Changes to a nanobody against the RimM PRC barrel

The starting design was a 118-residue nanobody modelled against the PRC barrel domain of ribosome maturation factor RimM from Mycobacterium sp. Every structure and outcome here was computed, not measured.

Target sequence: PDEYYDHQLEGLLVRTVDGVDVGTVAEVLHTAAGELLSVKTPEGAEILVPFVTAIVPRVSLADGLVEIDPPEGL

Starting nanobody: QWQLVESGGGLVQAGGSLRLSCTASGFSIRNYMVGWYRQTAGNEREWVAFIFYGGGTVYADSVKGRFTISRDNAKNTVYLQMNSLKPEDTAVYYCATWSHEDRDEASWGQGTPVTVSS

Numbering is sequential along each chain and follows no antibody scheme. The nanobody's Met33 in CDR1 and Phe50, Phe52 and Val58 in CDR2 covered a hydrophobic patch around target Pro50 and Ile55. Framework Trp47 lay against target Val52 and Ala54, while framework Tyr37 and Trp108 met target Ala33. In CDR3, Trp98 sat by target Thr31, and Arg103 reached target Glu27 and Glu46. Each step changed the best nanobody so far, called the template.

Step 1 combined Gly56Ile and Thr57Arg in CDR2. Gly56 had shared a backbone hydrogen bond with target Glu72, and Thr57 had grazed target Pro71. According to the structural model, the pair decreased binding, and it was dropped. The variant could not be placed reliably. A branched side chain may fit poorly where two backbones meet, though the arginine could also have been responsible.

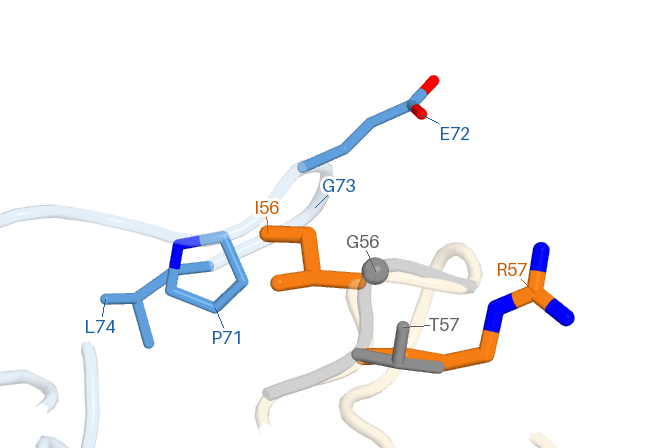
Gly56Ile and Thr57Arg laid onto the earlier pose near target Pro71 to Leu74, with old side chains gray, new ones orange and target residues blue. These views use one predicted model apiece and draw its polar contacts as dashes; the text counts only contacts that most of the models share.

Step 2 made Phe52Trp and Tyr53Ala. Phe52 had rested against target Pro50, Ile55, Pro71 and Leu74, while Tyr53 had only brushed target Leu48 and Gly73. Relative to the template, the pair seemed to favor complex formation in the model, and both changes were carried forward. Trp52 kept that packing and added a hydrogen bond to the backbone of target Leu48. Binder Gly54, Gly55 and Gly56 now bonded backbone to backbone with target Gly73, replacing the bond to Glu72. The indole NH, a donor that phenylalanine lacks, plausibly helped, but neither change was tested alone.

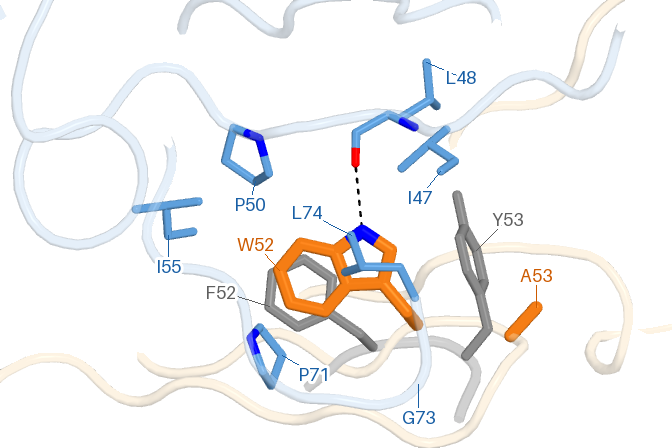
Phe52Trp and Tyr53Ala with target Leu48, Pro50, Ile55, Pro71 and Leu74.

Step 3 made Met33Trp and Phe50Trp. Both old residues had touched target Pro50, with Met33 also on target Leu48 and Phe50 on target Ile55. Predicted affinity was flagged sharply down, and the template stayed. No dependable pose emerged, perhaps because two more indoles overcrowded the patch.

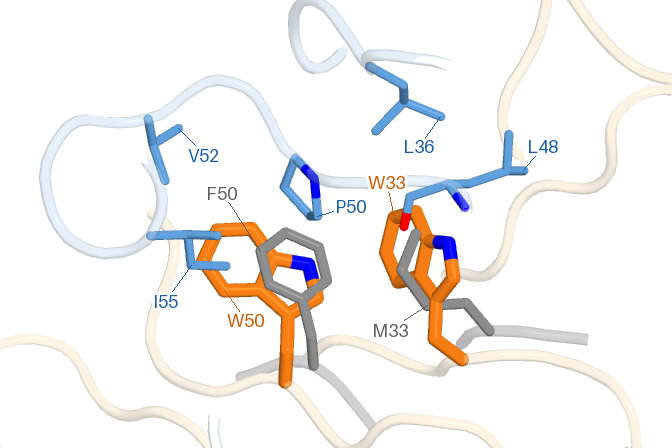
Met33Trp and Phe50Trp with target Leu36, Leu48, Pro50 and Ile55.

Step 4 paired Gly54Thr with Thr57Asn. Gly54 had bonded to the backbone of target Gly73, and Thr57 had scarcely reached target Pro71. The model predicted decreased binding, so neither was kept. Thr54 packed against target Leu74, but binder Gly55 and Gly56 lost their bonds to target Gly73. The added packing apparently did not repay the lost backbone pairing.

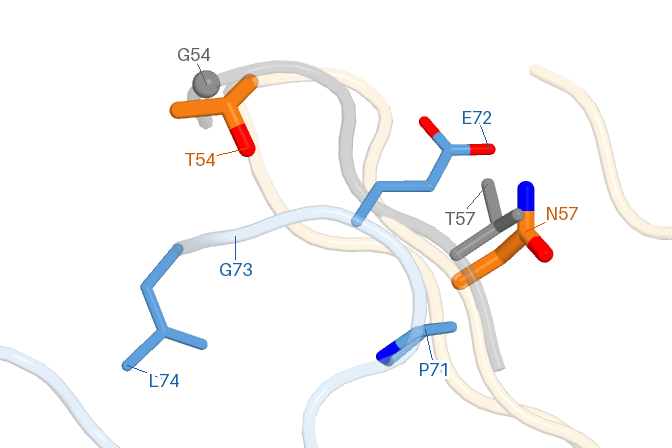
Gly54Thr and Thr57Asn with target Pro71 to Leu74.

Step 5 was Arg103Gly in CDR3. The arginine had formed salt bridges with target Glu27 and Glu46, lain against target Leu29 and hydrogen-bonded to target Ser38. Modelled complex formation seemed essentially unaffected, and the template kept its arginine. Gly103 made no lasting contact. Exposed salt bridges often barely repay the cost of shedding water and fixing a long side chain, which may explain why these were dispensable.

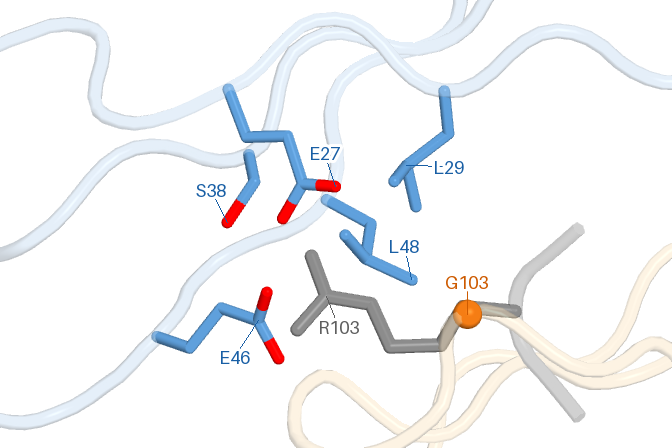
Arg103Gly with target Glu27, Leu29, Ser38 and Glu46.

Step 6 combined Trp52Tyr and Trp98Met. Trp52 had covered the central patch and bonded to target Leu48, while Trp98 had leaned on target Thr31 and Leu36. Predicted affinity went down, and both tryptophans stayed. The pose was too uncertain to read. Tyrosine carries its donor in a different place from tryptophan and may have missed the backbone bond, though its effect could not be separated from the methionine's.

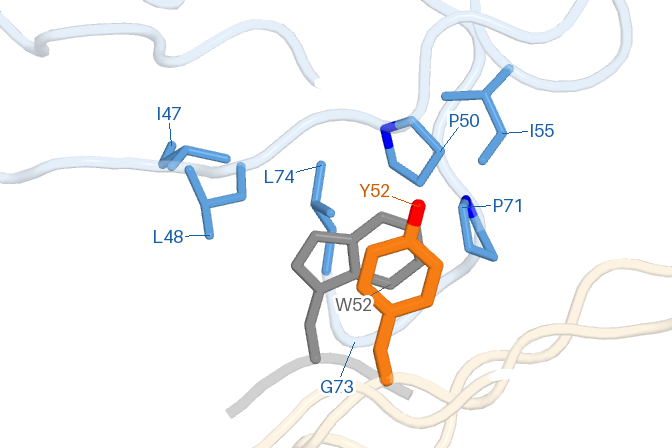
Trp52Tyr with target Leu48, Pro50, Ile55 and Leu74.

Step 7 was Phe50Ala, removing a ring that had lain on target Pro50 and Ile55. According to the model, binding decreased greatly, and the change was discarded. No reliable pose remained. A methyl group probably could not fill the ring's space over this hydrophobic surface.

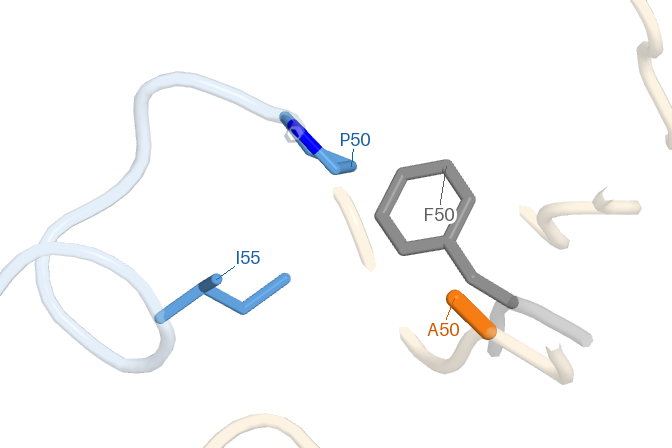
Phe50Ala with target Pro50 and Ile55.

Step 8 was Ala53Pro, at a CDR2 position with no persistent target contact. Relative to the template, it was predicted to favor complex formation, and it was adopted. Pro53 made no steady contact either, so the contacts did not explain the gain. Proline restricts the backbone and may have held the loop nearer its bound shape.

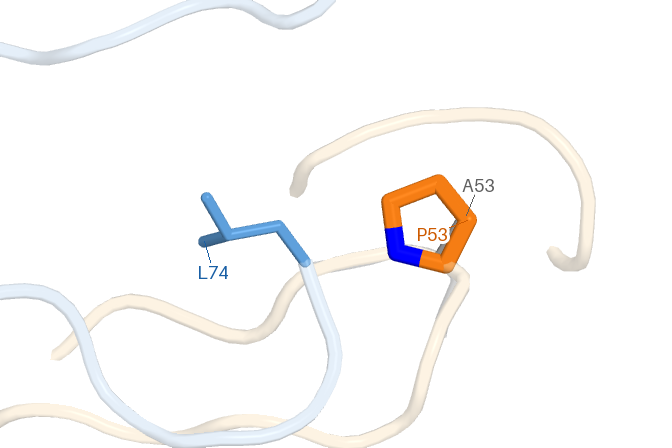
Ala53Pro with target Leu74.

Step 9 made Gly55Ser and Gly56Arg. Both glycines had hydrogen-bonded to the backbone of target Gly73. Computed affinity fell steeply, and the template stood. The model found no convincing placement. Glycine permits backbone angles and close approaches that other residues resist, and this turn likely depended on that freedom.

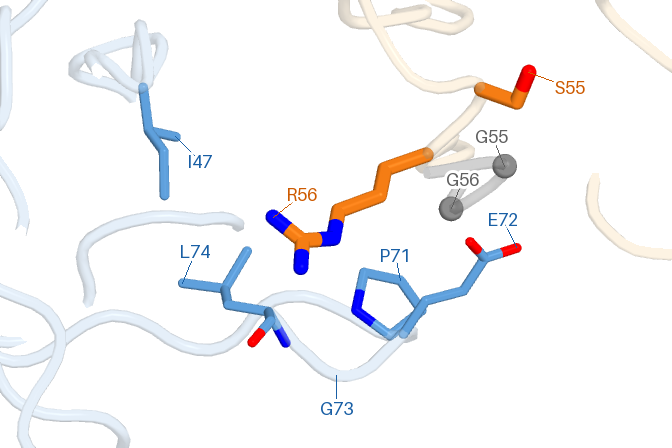
Gly55Ser and Gly56Arg with target Ile47 and Pro71 to Leu74.

Step 10 paired Trp52Tyr with Gly54Ser. Trp52 had bonded to target Leu48 amid its hydrophobic contacts, while Gly54 by now only skimmed target Gly73 and Leu74. The structural model indicated much weaker binding, and the pair was dropped. With no trustworthy pose, a lost indole bond and a disturbed turn both remained possible causes.

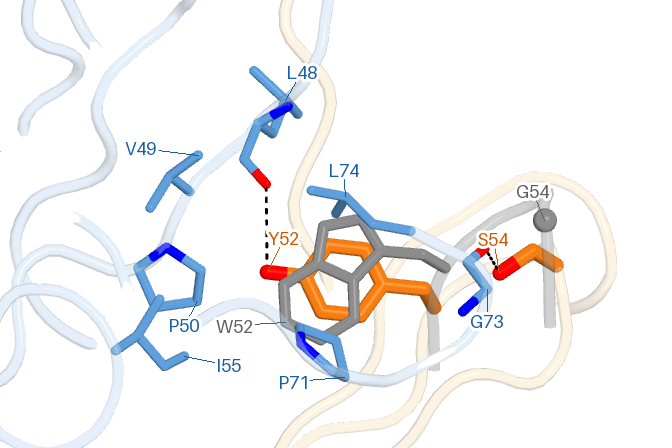
Trp52Tyr and Gly54Ser with target Leu48, Pro50, Gly73 and Leu74.

Step 11 was Met33Leu in CDR1, where methionine had contacted target Leu36, Leu48 and Pro50. The change seemed to favor the modelled complex and entered the template. Leu33 kept target Leu48 and Pro50, while binder Trp98 regained a hydrogen bond to target Thr31 and packing on target Ala33. Leucine is similar in size but less flexible, so it may have covered the patch at a smaller cost in mobility.

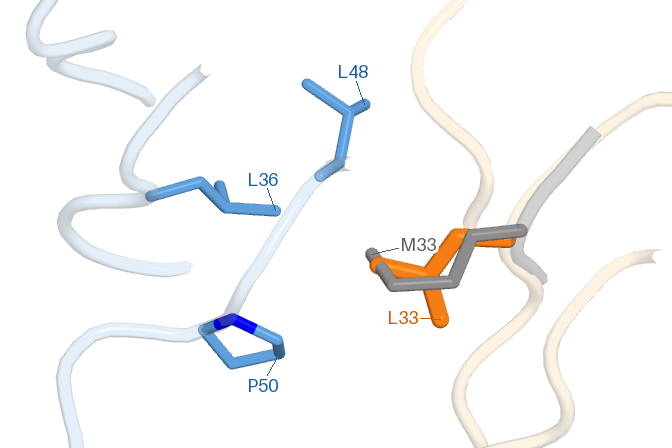
Met33Leu with target Leu36, Leu48 and Pro50.

Step 12 was Glu105Gly, at a CDR3 residue that had just reached target Thr31. Predicted affinity was flagged flat, and the template was unchanged. Gly105 had no stable contact, and binder Trp98 lost its hydrogen bond to target Thr31. Neither that bond nor the glutamate appeared to contribute much.

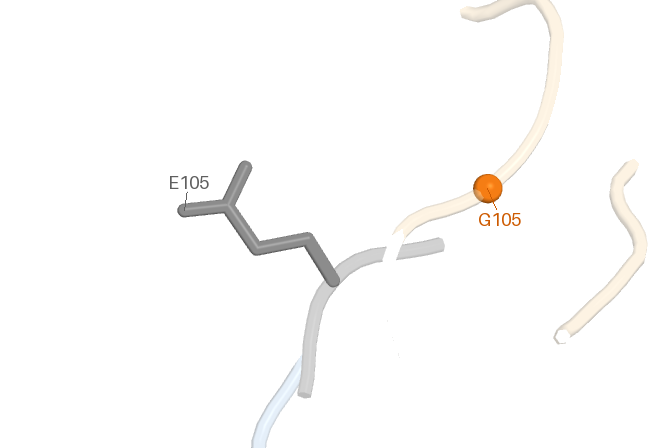
Glu105Gly with the old binder laid onto the new pose and no target residue close enough to draw.

Step 13 combined Gly54Ser and Gly55Pro. Gly54 had brushed target Gly73 and Leu74, and Gly55 had bonded to target Gly73. According to the model, binding decreased, so the glycines stayed. Ser54 bonded to the backbone of target Gly73 and packed against Leu74, but binder positions 55 and 56 both lost their bonds. Proline has no backbone NH and may also have bent the turn away.

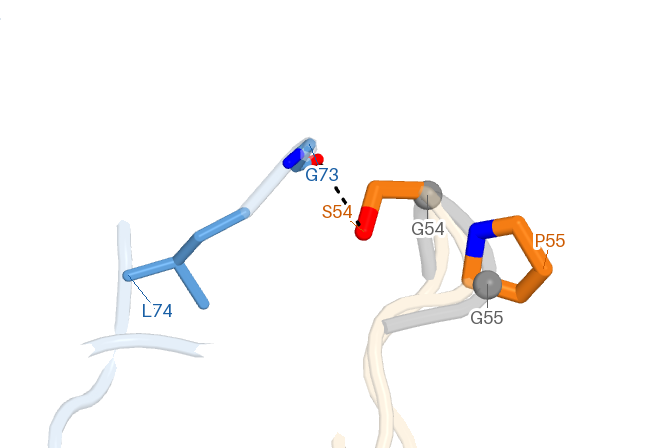
Gly54Ser and Gly55Pro with target Gly73 and Leu74.

Step 14 made Phe50Leu and Thr57Val. Phe50 had spanned target Pro50 and Ile55, and Thr57 had grazed target Pro71. Relative to the template, the pair was predicted to strongly disfavor complex formation and was set aside. Leu50 reached only target Pro50, while Val57 remained as peripheral as threonine. Together with the alanine result, this suggested that position 50 needed the reach of its ring.

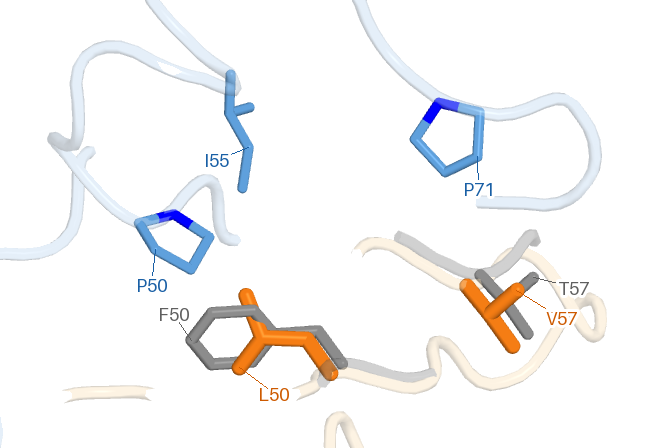
Phe50Leu and Thr57Val with target Pro50, Ile55 and Pro71.

Step 15 paired Leu33Phe with Gly56Arg. Leu33 had sat on target Leu48 and Pro50, and Gly56 had bonded to target Gly73. Predicted affinity dropped sharply, and neither was retained. The variant had no well-defined pose. Crowding at either site was plausible and would agree with the earlier enlargements at both.

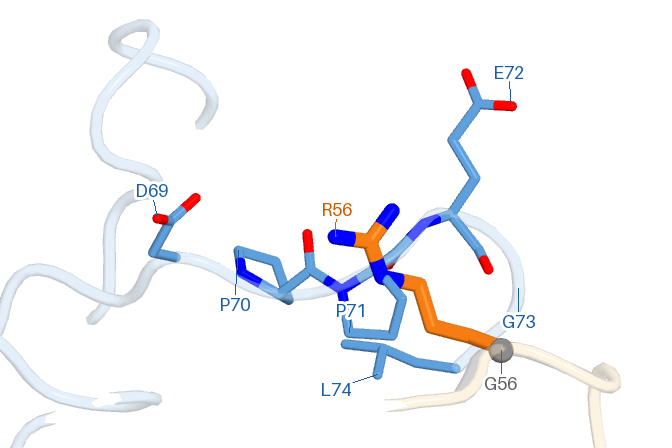
Gly56Arg laid onto the earlier pose near target Asp69 to Leu74.

Step 16 combined Trp52Phe and Glu105Asp. Trp52 had bonded to the backbone of target Leu48, and Glu105 had lightly touched target Thr31. The model predicted decreased binding, and the template held. Phe52 kept the hydrophobic contacts but lacked the hydrogen bond. Binder Phe50 also lost target Ile55, and Trp98 lost some of its contacts. Since removing the Glu105 side chain had mattered little, the missing indole was the likelier cause.

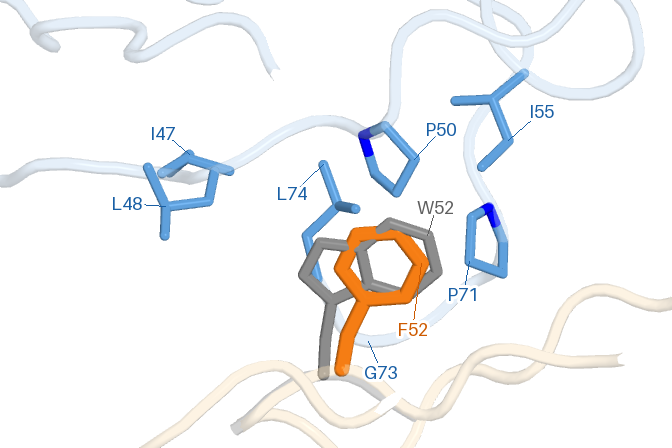
Trp52Phe with target Leu48, Pro50, Ile55, Pro71 and Leu74.

Step 17 made Trp52Phe and Gly55Asp, at residues that had bonded to target Leu48 and Gly73, respectively. The pair seemed to disfavor the modelled complex strongly and was dropped. Both bonds disappeared, and Asp55 only brushed target Glu72 and Gly73. The larger loss than in step 16 hinted at a cost from the aspartate, perhaps through backbone strain or its charge near target Glu72.

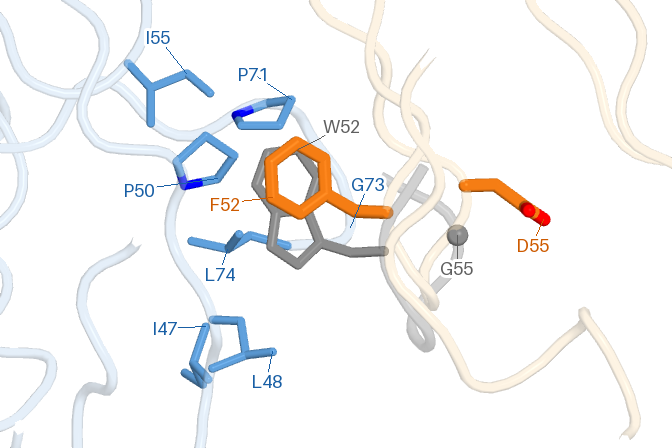
Trp52Phe and Gly55Asp with target Leu48, Pro50, Pro71 and Gly73.

Step 18 paired Gly54Trp with Asp104Leu. Gly54 had skimmed target Gly73 and Leu74, and Asp104 in CDR3 had sat near the like charge of target Glu27. Predicted affinity was flagged down, and the template stayed. Trp54 packed against target Ile47, Pro71, Gly73 and Leu74 and bonded to the Glu72 backbone, while binder Leu104 made no steady contact. However, binder Trp52 lost target Ile55 and Leu74, and binder Gly55 lost its bond. The new ring may have displaced more useful contacts than it added.

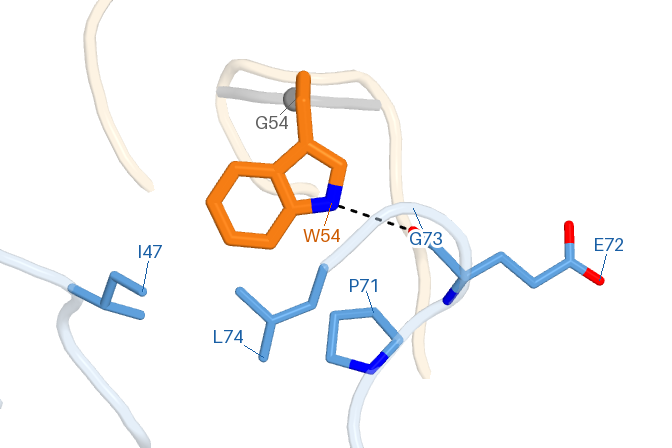
Gly54Trp with target Ile47 and Pro71 to Leu74.

Step 19 combined Trp98His and Glu105Gly. Trp98 had bonded to target Thr31 and packed against it and target Ala33, Leu36 and Leu48, while Glu105 had grazed target Thr31. According to the structural model, binding increased, and both were kept. His98 packed only on target Leu36, and Gly105 lay lightly along target Leu29 to Thr31 and Leu36. Binder Ala106 gained packing on target Thr31, while Arg103 lost its salt bridge to target Glu27. Glu105Gly alone had been neutral, which pointed to His98, by itself or with the glycine. The smaller ring may have let CDR3 settle closer.

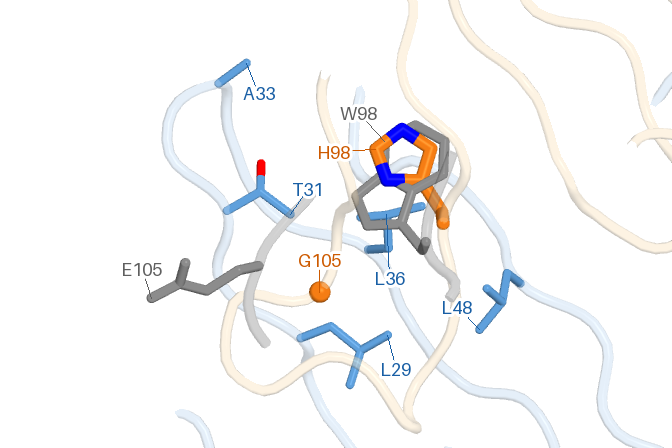
Trp98His and Glu105Gly with target Leu29, Thr31, Ala33, Leu36 and Leu48.

This design was the best overall, carrying Met33Leu, Phe52Trp, Tyr53Pro, Trp98His and Glu105Gly. It was predicted to bind far better than the start, with a confidently modelled interface.

Final nanobody: QWQLVESGGGLVQAGGSLRLSCTASGFSIRNYLVGWYRQTAGNEREWVAFIWPGGGTVYADSVKGRFTISRDNAKNTVYLQMNSLKPEDTAVYYCATHSHEDRDGASWGQGTPVTVSS

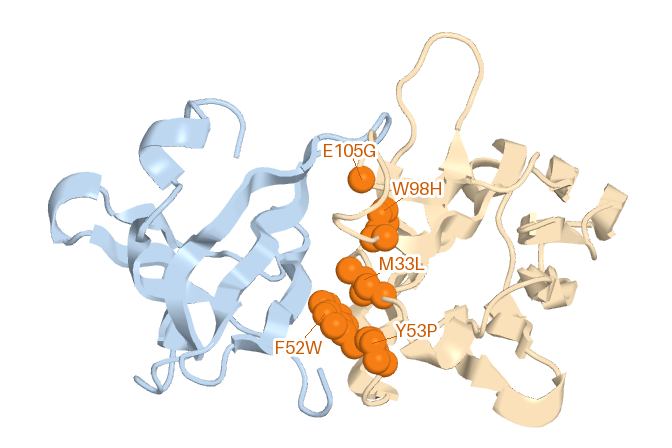
The final complex, with the target pale blue, the binder pale orange and side chains that differ from the start as orange spheres.

The predictions favored a binder that covered the hydrophobic patch around target Leu48, Pro50 and Ile55 with closely sized side chains: leucine at 33, phenylalanine at 50, and tryptophan at 52, which also bonded to the target backbone. They favored proline at 53 followed by glycines at 54 to 56, letting the turn pair with target Gly73. Framework Tyr37, Trp47 and Trp108 and CDR2 Val58 supplied further packing but were never varied. In CDR3, the model preferred His98 with Gly105, an arrangement in which binder His100 met target Leu29 and Glu46, whereas the Arg103 salt bridges appeared dispensable.

The predictions argued against shrinking binder Phe50 and, on the evidence of paired changes, against aromatics at 33, phenylalanine or tyrosine at 52, and side chains in the glycine turn. Fit at the hydrophobic patch and intact backbone pairing seemed to matter more than simply adding contacts.